# Designing a nanobody against an archaeal HTH gntR-type domain-containing protein

The target is an HTH gntR-type domain-containing protein from Archaea.

Target sequence: MTNHTLHDGLDLKKEILKLAEKKGKIVTTSEIATEFKISWNTAEKALLELTIDNKIERLKKAGVNLWILK

Starting nanobody, numbered sequentially along the chain: DVQLVESGGGLVQPGGSLRLSCAASGDTSRILLRGWYRQAPGKQRELVATILVNGIPLYADSVKGRFTISRDNAKNTVYLQMNSLRPEDTAVYYCNAVSLLRSGRIVEYWGQGTLVTVSS

This is the structural model for those sequences.
């Protein structure tokens, strides 16, 4: 899926969850940044918000945050 | 539960190569990632490489460019190709898998370990 709304926070979080489901329920911050053409920091912020919302969980491996769709 | 069995360890000279295998059995349908850790005598276990269910590999800095993780889903097996081996790669290598249970809990499984010795 290449159609998505960049920098619209409501749509971004929904699109992240859709991508994570498609990718086998686990993604990296870099994958999100690349897919949605946003900065790494913007991707990380959205992923942290989803963690606060209890939609995903963070697992750190090899110095990289892995984000697991619940 | 998931059971993991490593194989392929042994003695090899510096500069040599070795390929480790890790076969998984049991309830493998919920595995999110698989990987390799190593533990040298007197040291803490450290991550070497992991591969996500979507195929993306991650490597420790100390092994980048020398080690490659790969998988064969038909055999439920992951591999660690170790090239340009050095004495500091000497360790017991452990296979690891991480699953997401239906409860939402994340559980790790470990193999028995296979010894790799890099020595003249």
């Amino acid at each position: 899926m290449t159609n998505h709304t960049l920098h619209d926070g409501l749509d971004l979080k929904k699109e992240i969850l859709k991508l994570a489901e498609k990718k086998g329920k686990i993604v990296t911050t870099s994958e999100i940044a690349t897919e949605f053409k946003i900065s790494w920091n913007t991707a990380e912020k959205a992923l942290l918000e989803l963690t606060i919302d209890n939609k995903i969980e963070r697992l750190k491996k090899a110095g990289v945050n892995l984000w697991i769709l619940k | 539960d998931v059971q993991l069995v490593e194989s392929g360890g042994g003695l090899v000279q510096p500069g040599g190569s070795l390929r480790l295998s890790c076969a998984a059995s049991g309830d493998t349908s919920r595995i999110l990632l698989r990987g390799w850790y190593r533990q040298a005598p007197g040291k803490q276990r450290e991550l070497v490489a992991t591969i996500l269910v979507n195929g993306i590999p991650l490597y420790a800095d100390s092994v980048k460019g020398r080690f490659t993780i790969s998988r064969d889903n038909a055999k439920n097996t992951v591999y660690l190709q170790m090239n340009s081996l050095r004495p500091e790669d000497t360790a017991v290598y452990y296979c690891n898998a991480v699953s997401l249970l239906r409860s939402g809990r994340i559980v790790e499984y470990w193999g028995q370990g296979t010894l790799v010795t890099v020595s003249s």

Every structure here is a prediction, and every binding outcome is inferred from those predictions without any measurement.

## The CDR loops around the target's strands and helix

The first trial mutates nanobody Gly104 to Tyr and Ile106 to Arg, and computed binding goes down. In the starting CDR3, Ile106 rests against target Glu57, which Gly104 only grazes. Arginine might be expected to pair with that glutamate, but the variant has no reliable pose, and the effects of the two larger side chains cannot be separated.

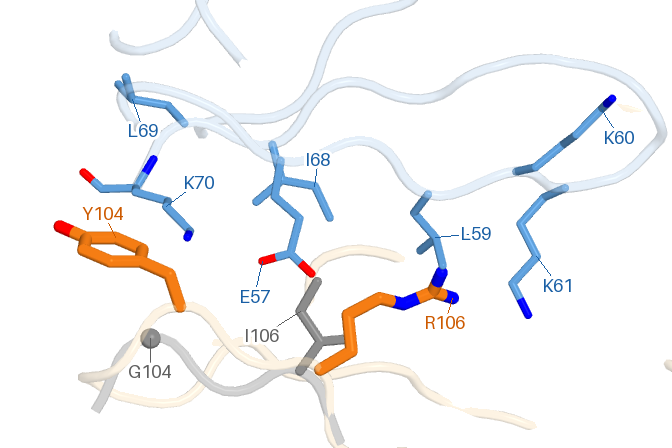
Ile106 to Arg and Gly104 to Tyr are overlaid on the parent pose near target Glu57, Leu59 and Ile68, with old side chains gray, new ones orange and target residues blue. Throughout, dashed lines are the polar contacts of just the one model drawn; a bond that most other predictions lack is treated as absent in the text.

Mutating Asn54 to Gly in CDR2 and Val98 to Ile in CDR3 gives a poorer predicted binder. Asn54 lies against target Lys23 and hydrogen bonds to target Glu31, while Val98 just reaches target Leu59. The model cannot place the variant with confidence, and either the lost hydrogen bond or the bulkier branched residue could be responsible.

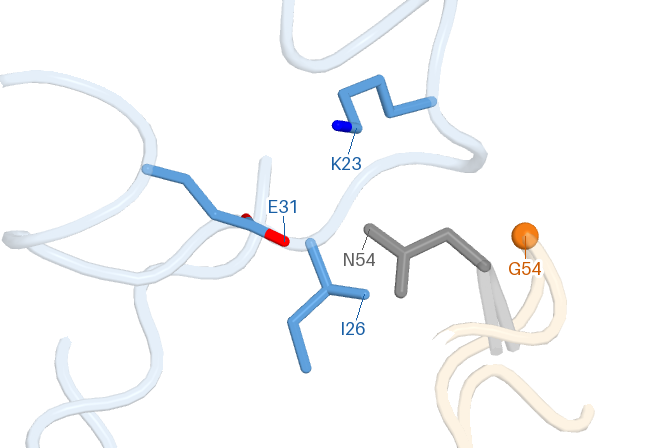
Asn54 to Gly is shown with target Lys23, Ile26 and Glu31.

With Arg34 to Met alone, in CDR1, the nanobody is predicted to bind better. Neither side chain keeps a consistent contact with the target, so the contacts do not explain the gain. Met34 enters the parent sequence, the best design so far and the basis for subsequent mutations.

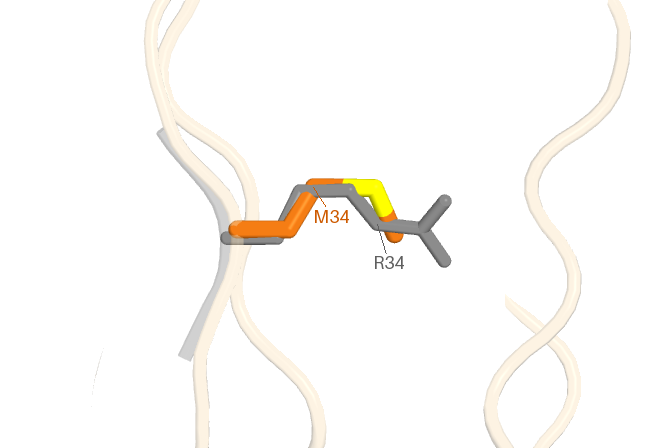
Arg34 to Met is shown with no target residue near enough to draw.

## CDR2 and the region around target Lys61

Leu52 to Val with Asn54 to Trp makes the nanobody far less likely to bind, by the model. In the parent, Leu52 sits on target Ile26 and Leu66, and Asn54 hydrogen bonds to target Glu31 and the backbone of target Ile26. No dependable pose emerges. Valine may fall short of the hydrophobic pair, or tryptophan may crowd the neighboring site.

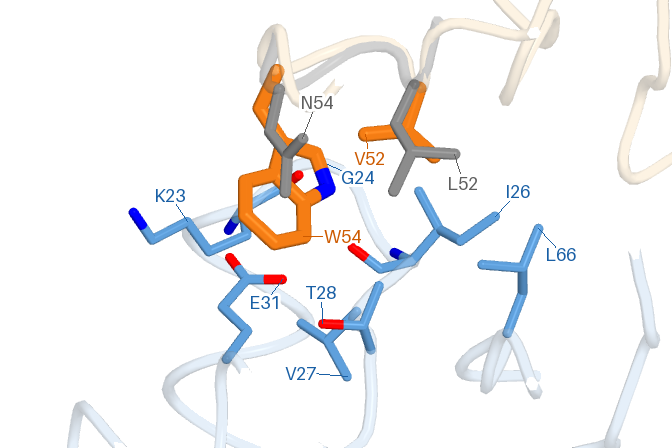
Asn54 to Trp and Leu52 to Val are overlaid on the parent pose beside target Lys23, Ile26, Glu31 and Leu66.

The next trial pairs Leu58 to Asp with Glu108 to Gln, and computed binding drops sharply. Leu58 in CDR2 covers target Val64 and Leu66, and Glu108 in CDR3 forms a salt bridge with target Lys61. The variant's placement is uncertain. It gives up the charge pair and would bring a carboxylate against a nonpolar strand surface, which is probably costly.

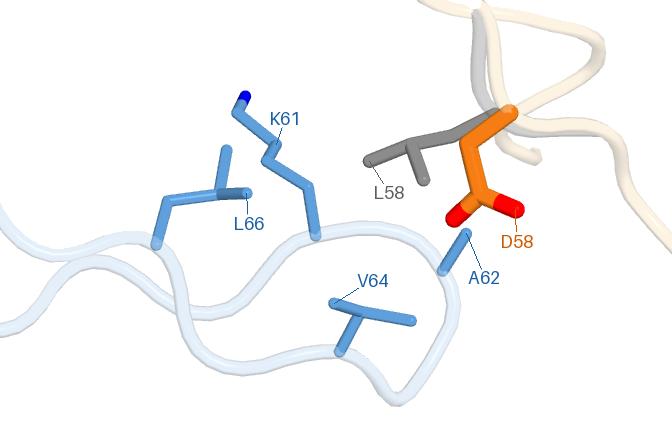
Leu58 to Asp is overlaid on the parent pose near target Val64 and Leu66.

Leu58 to Ile with Tyr59 to Asn leaves computed binding about level. Isoleucine keeps the contacts with target Val64 and Leu66, suggesting that another branched hydrophobic residue of the same size can serve. Asn59 loses the tyrosine's faint touch on target Ala62, apparently at little cost. The parent sequence stays as it is.

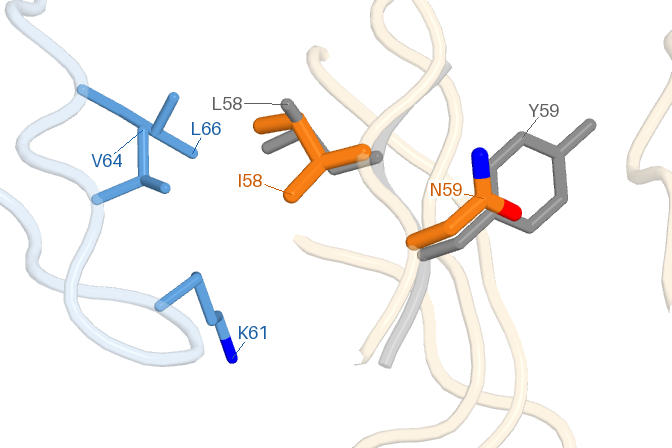
Leu58 to Ile and Tyr59 to Asn are shown with target Lys61, Val64 and Leu66.

A variant with Val53 to Gly and Asn96 to Ala is far inferior by the score. Val53 in CDR2 nestles against Gly24 in a target loop, whereas Asn96 in CDR3 only brushes target Lys61. The model finds no convincing pose. Removing the valine may leave a gap and loosen CDR2, though the alanine could also contribute.

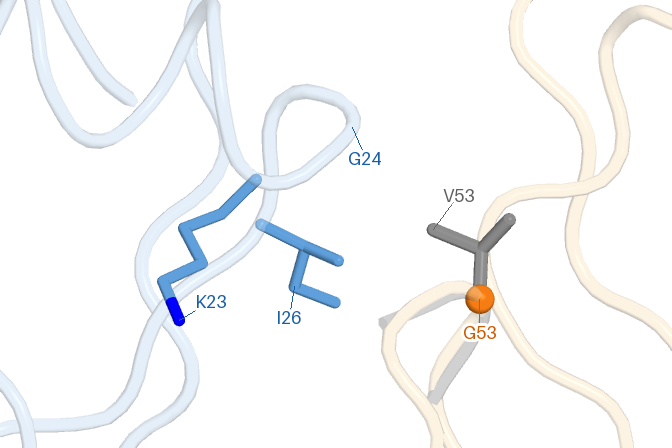
Val53 to Gly is overlaid on the parent pose next to target Lys23, Gly24 and Ile26.

Val98 to Leu with Glu108 to Asp yields a much better predicted binder. Leu98 keeps a light touch on target Leu59 and adds one on target Ile68. The shorter Asp108 only grazes target Lys61, where glutamate makes a salt bridge. Leucine may fit the hydrophobic strand surface better, but these small shifts hardly explain so large a gain, and neither mutation is tested alone. Both join the parent sequence.

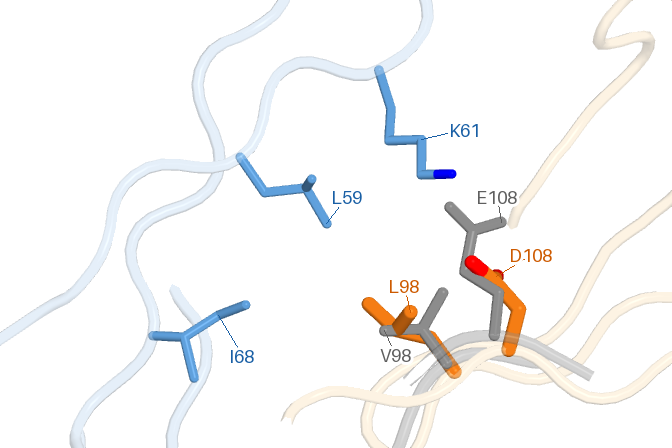
Val98 to Leu and Glu108 to Asp are shown with target Leu59, Lys61 and Ile68.

## The target's Gly24 loop and hydrophobic strand face

Computed binding falls steeply on mutating Leu32 to Trp and Leu58 to Asn. Leu32 in CDR1 fits against target Lys25, Ile26 and Ile68, bridging loop and strand, while Leu58 covers target Val64 and Leu66. The variant cannot be placed reliably. Tryptophan may be too large for the first site, and asparagine too polar for the second.

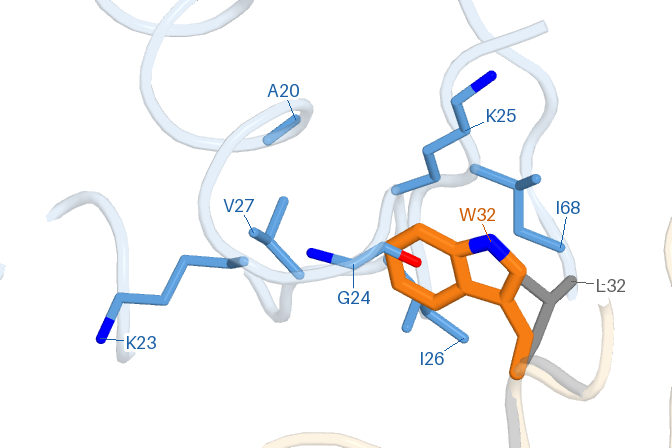
Leu32 to Trp is overlaid on the parent pose among target Lys25, Ile26 and Ile68.

The trial combining Val53 to Arg and Leu98 to Glu gives a design predicted to bind far worse. Val53 meets target Gly24, and Leu98 lies at the edge of target Leu59 and Ile68. Both mutations put a charge where the parent has a nonpolar contact, which plausibly explains why no clear pose is found.

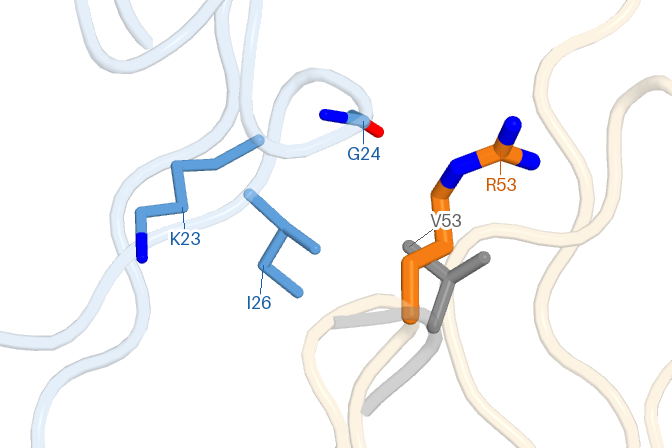
Val53 to Arg is overlaid on the parent pose near target Lys23, Gly24 and Ile26.

Leu58 to Met with Leu100 to Phe produces a much poorer predicted binder. In the parent, Leu58 lies on target Val64 and Leu66, and Leu100 in CDR3 skims target Lys25, Ile68 and Leu69. Both replacements are hydrophobic, yet the pose becomes uncertain, so shape seems to matter at one or both sites.

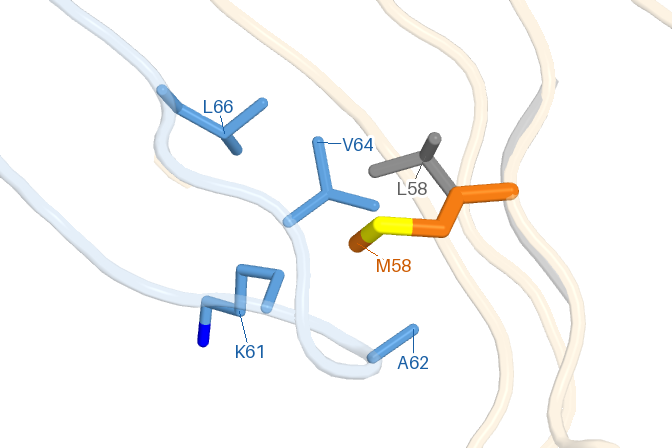
Leu58 to Met is overlaid on the parent pose beside target Val64 and Leu66.

When Asn54 to Gly is paired with Ile106 to Leu, computed binding goes up. Gly54 gives up the hydrogen bonds to target Glu31 and the Ile26 backbone, keeping only a faint contact with target Lys23. Leu106 stays on target Ile68 but no longer leans on target Glu57. These losses do not explain the gain. Since Gly54 also appears in an earlier, poorer variant, its effect may depend on context, or its partner mutations may decide both outcomes. Gly54 and Leu106 are carried into the parent sequence.

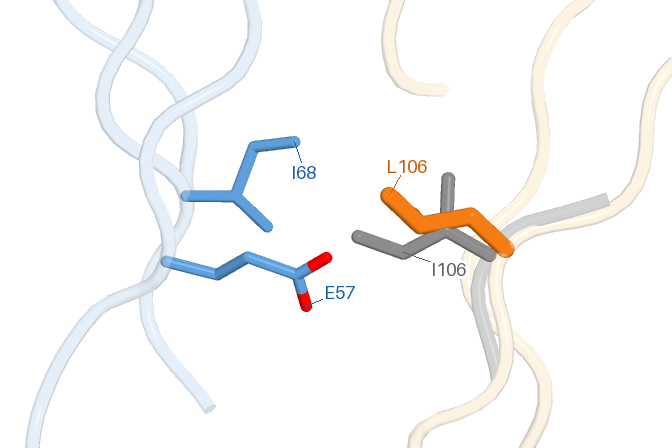
Ile106 to Leu is shown with target Glu57 and Ile68.

## CDR2 from target Gly24 to Val64

Val53 to Gln, on its own, is inferior by the score. Glutamine still lies against target Gly24, and nanobody Gly54 gains a backbone-to-backbone hydrogen bond with target Lys23. The added bond does not make the trade worthwhile. Together with the glycine and arginine variants, this suggests that position 53 prefers a compact nonpolar side chain.

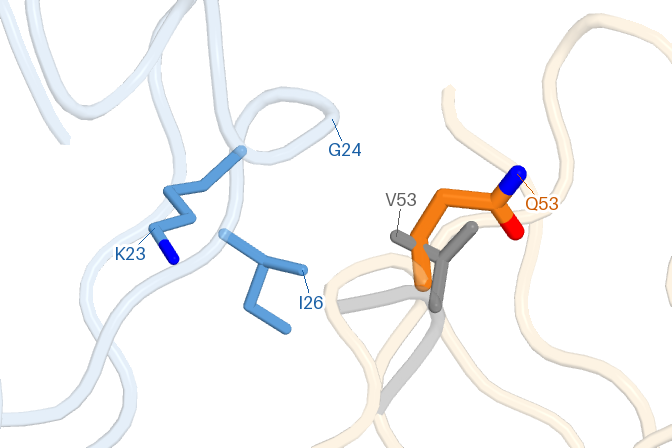
Val53 to Gln is shown with target Lys23, Gly24 and Ile26.

With Leu52 to Phe and Tyr59 to Trp, the nanobody is much less likely to bind, by the model. Leu52 now contacts target Ile26, Val27 and Leu66, while Tyr59 scarcely reaches target Ala62. The variant has no trustworthy pose. A rigid ring may not fit the leucine's space, although the tryptophan cannot be ruled out.

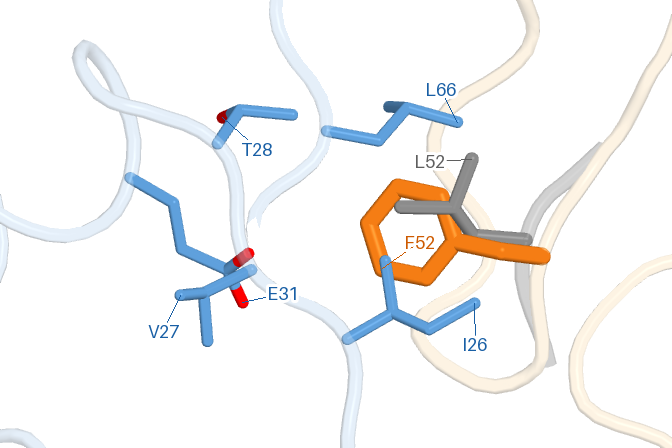
Leu52 to Phe is shown with target Ile26, Val27 and Leu66.

The single mutation Leu58 to Gly sends computed binding far down. It removes the side chain covering target Val64 and Leu66, and the model no longer settles on a pose. With nothing else changed, this is the clearest sign that Leu58 anchors the interface, though added backbone flexibility may also play a part.

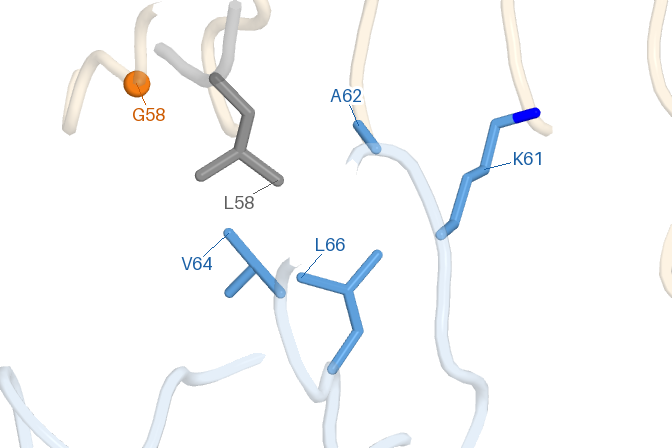
Leu58 to Gly is shown with target Lys61, Ala62, Val64 and Leu66.

A design with Ile56 to Val and Leu58 to Asn is predicted to bind much worse. Val56 preserves the contact with target Glu31, but Asn58 leaves target Leu66 and only brushes target Val64. Elsewhere, nanobody Leu32, Leu47 and Leu52 lose their contacts with target Lys25, Lys61 and Leu66, respectively. Target Lys61 gains a contact with nanobody Leu33 and a salt bridge with nanobody Asp108, which apparently cannot offset the lost packing. The parent sequence is kept.

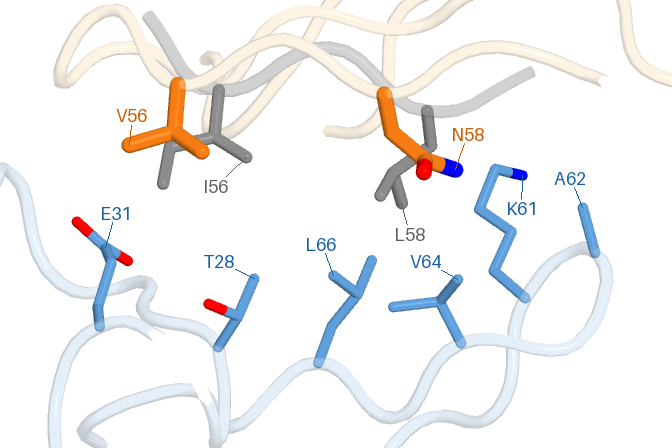
Leu58 to Asn and Ile56 to Val are shown with target Glu31, Val64 and Leu66.

## The whole interface

The best design overall carries Arg34 to Met, Asn54 to Gly, Val98 to Leu, Ile106 to Leu and Glu108 to Asp. It is a far better predicted binder than the starting nanobody, and its interface is modelled with confidence.

Final sequence: DVQLVESGGGLVQPGGSLRLSCAASGDTSRILLMGWYRQAPGKQRELVATILVGGIPLYADSVKGRFTISRDNAKNTVYLQMNSLRPEDTAVYYCNALSLLRSGRLVDYWGQGTLVTVSS

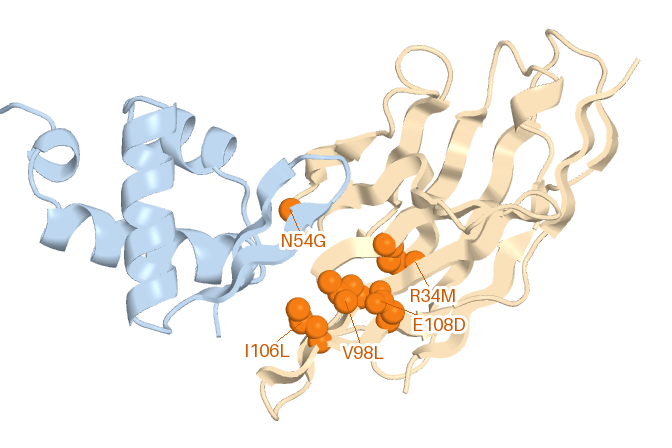
The final complex is shown with the target pale blue, the nanobody pale orange and the side chains that differ from the start as orange spheres.

The predictions favor a binder that covers the target's Gly24 to Val27 loop and neighboring strands with branched aliphatic side chains. In CDR2, that means leucine or isoleucine at 58 on target Val64 and Leu66, leucine at 52 on target Ile26, Val27 and Leu66, and valine at 53 on target Gly24. Nanobody Leu32 spans target Lys25, Ile26 and Ile68, and nanobody Leu106 also meets that Ile68. Nanobody Ile56 rests on target Glu31, while framework Tyr37 and Leu47, neither of them varied, hold target Lys61 through a hydrogen bond and packing.

The predictions also favor Met34 and the Leu98 and Asp108 pair in the nanobody, for reasons the contacts leave unclear. Its Asn54 hydrogen bonds and Glu108 salt bridge appear dispensable. The clearest changes to avoid are removing the side chain at 58 or making 53 or 58 polar. On the weaker evidence of paired mutations, the predictions also disfavor aromatic residues at 32 and 52, methionine at 58, and charges at 53, 98 and 106.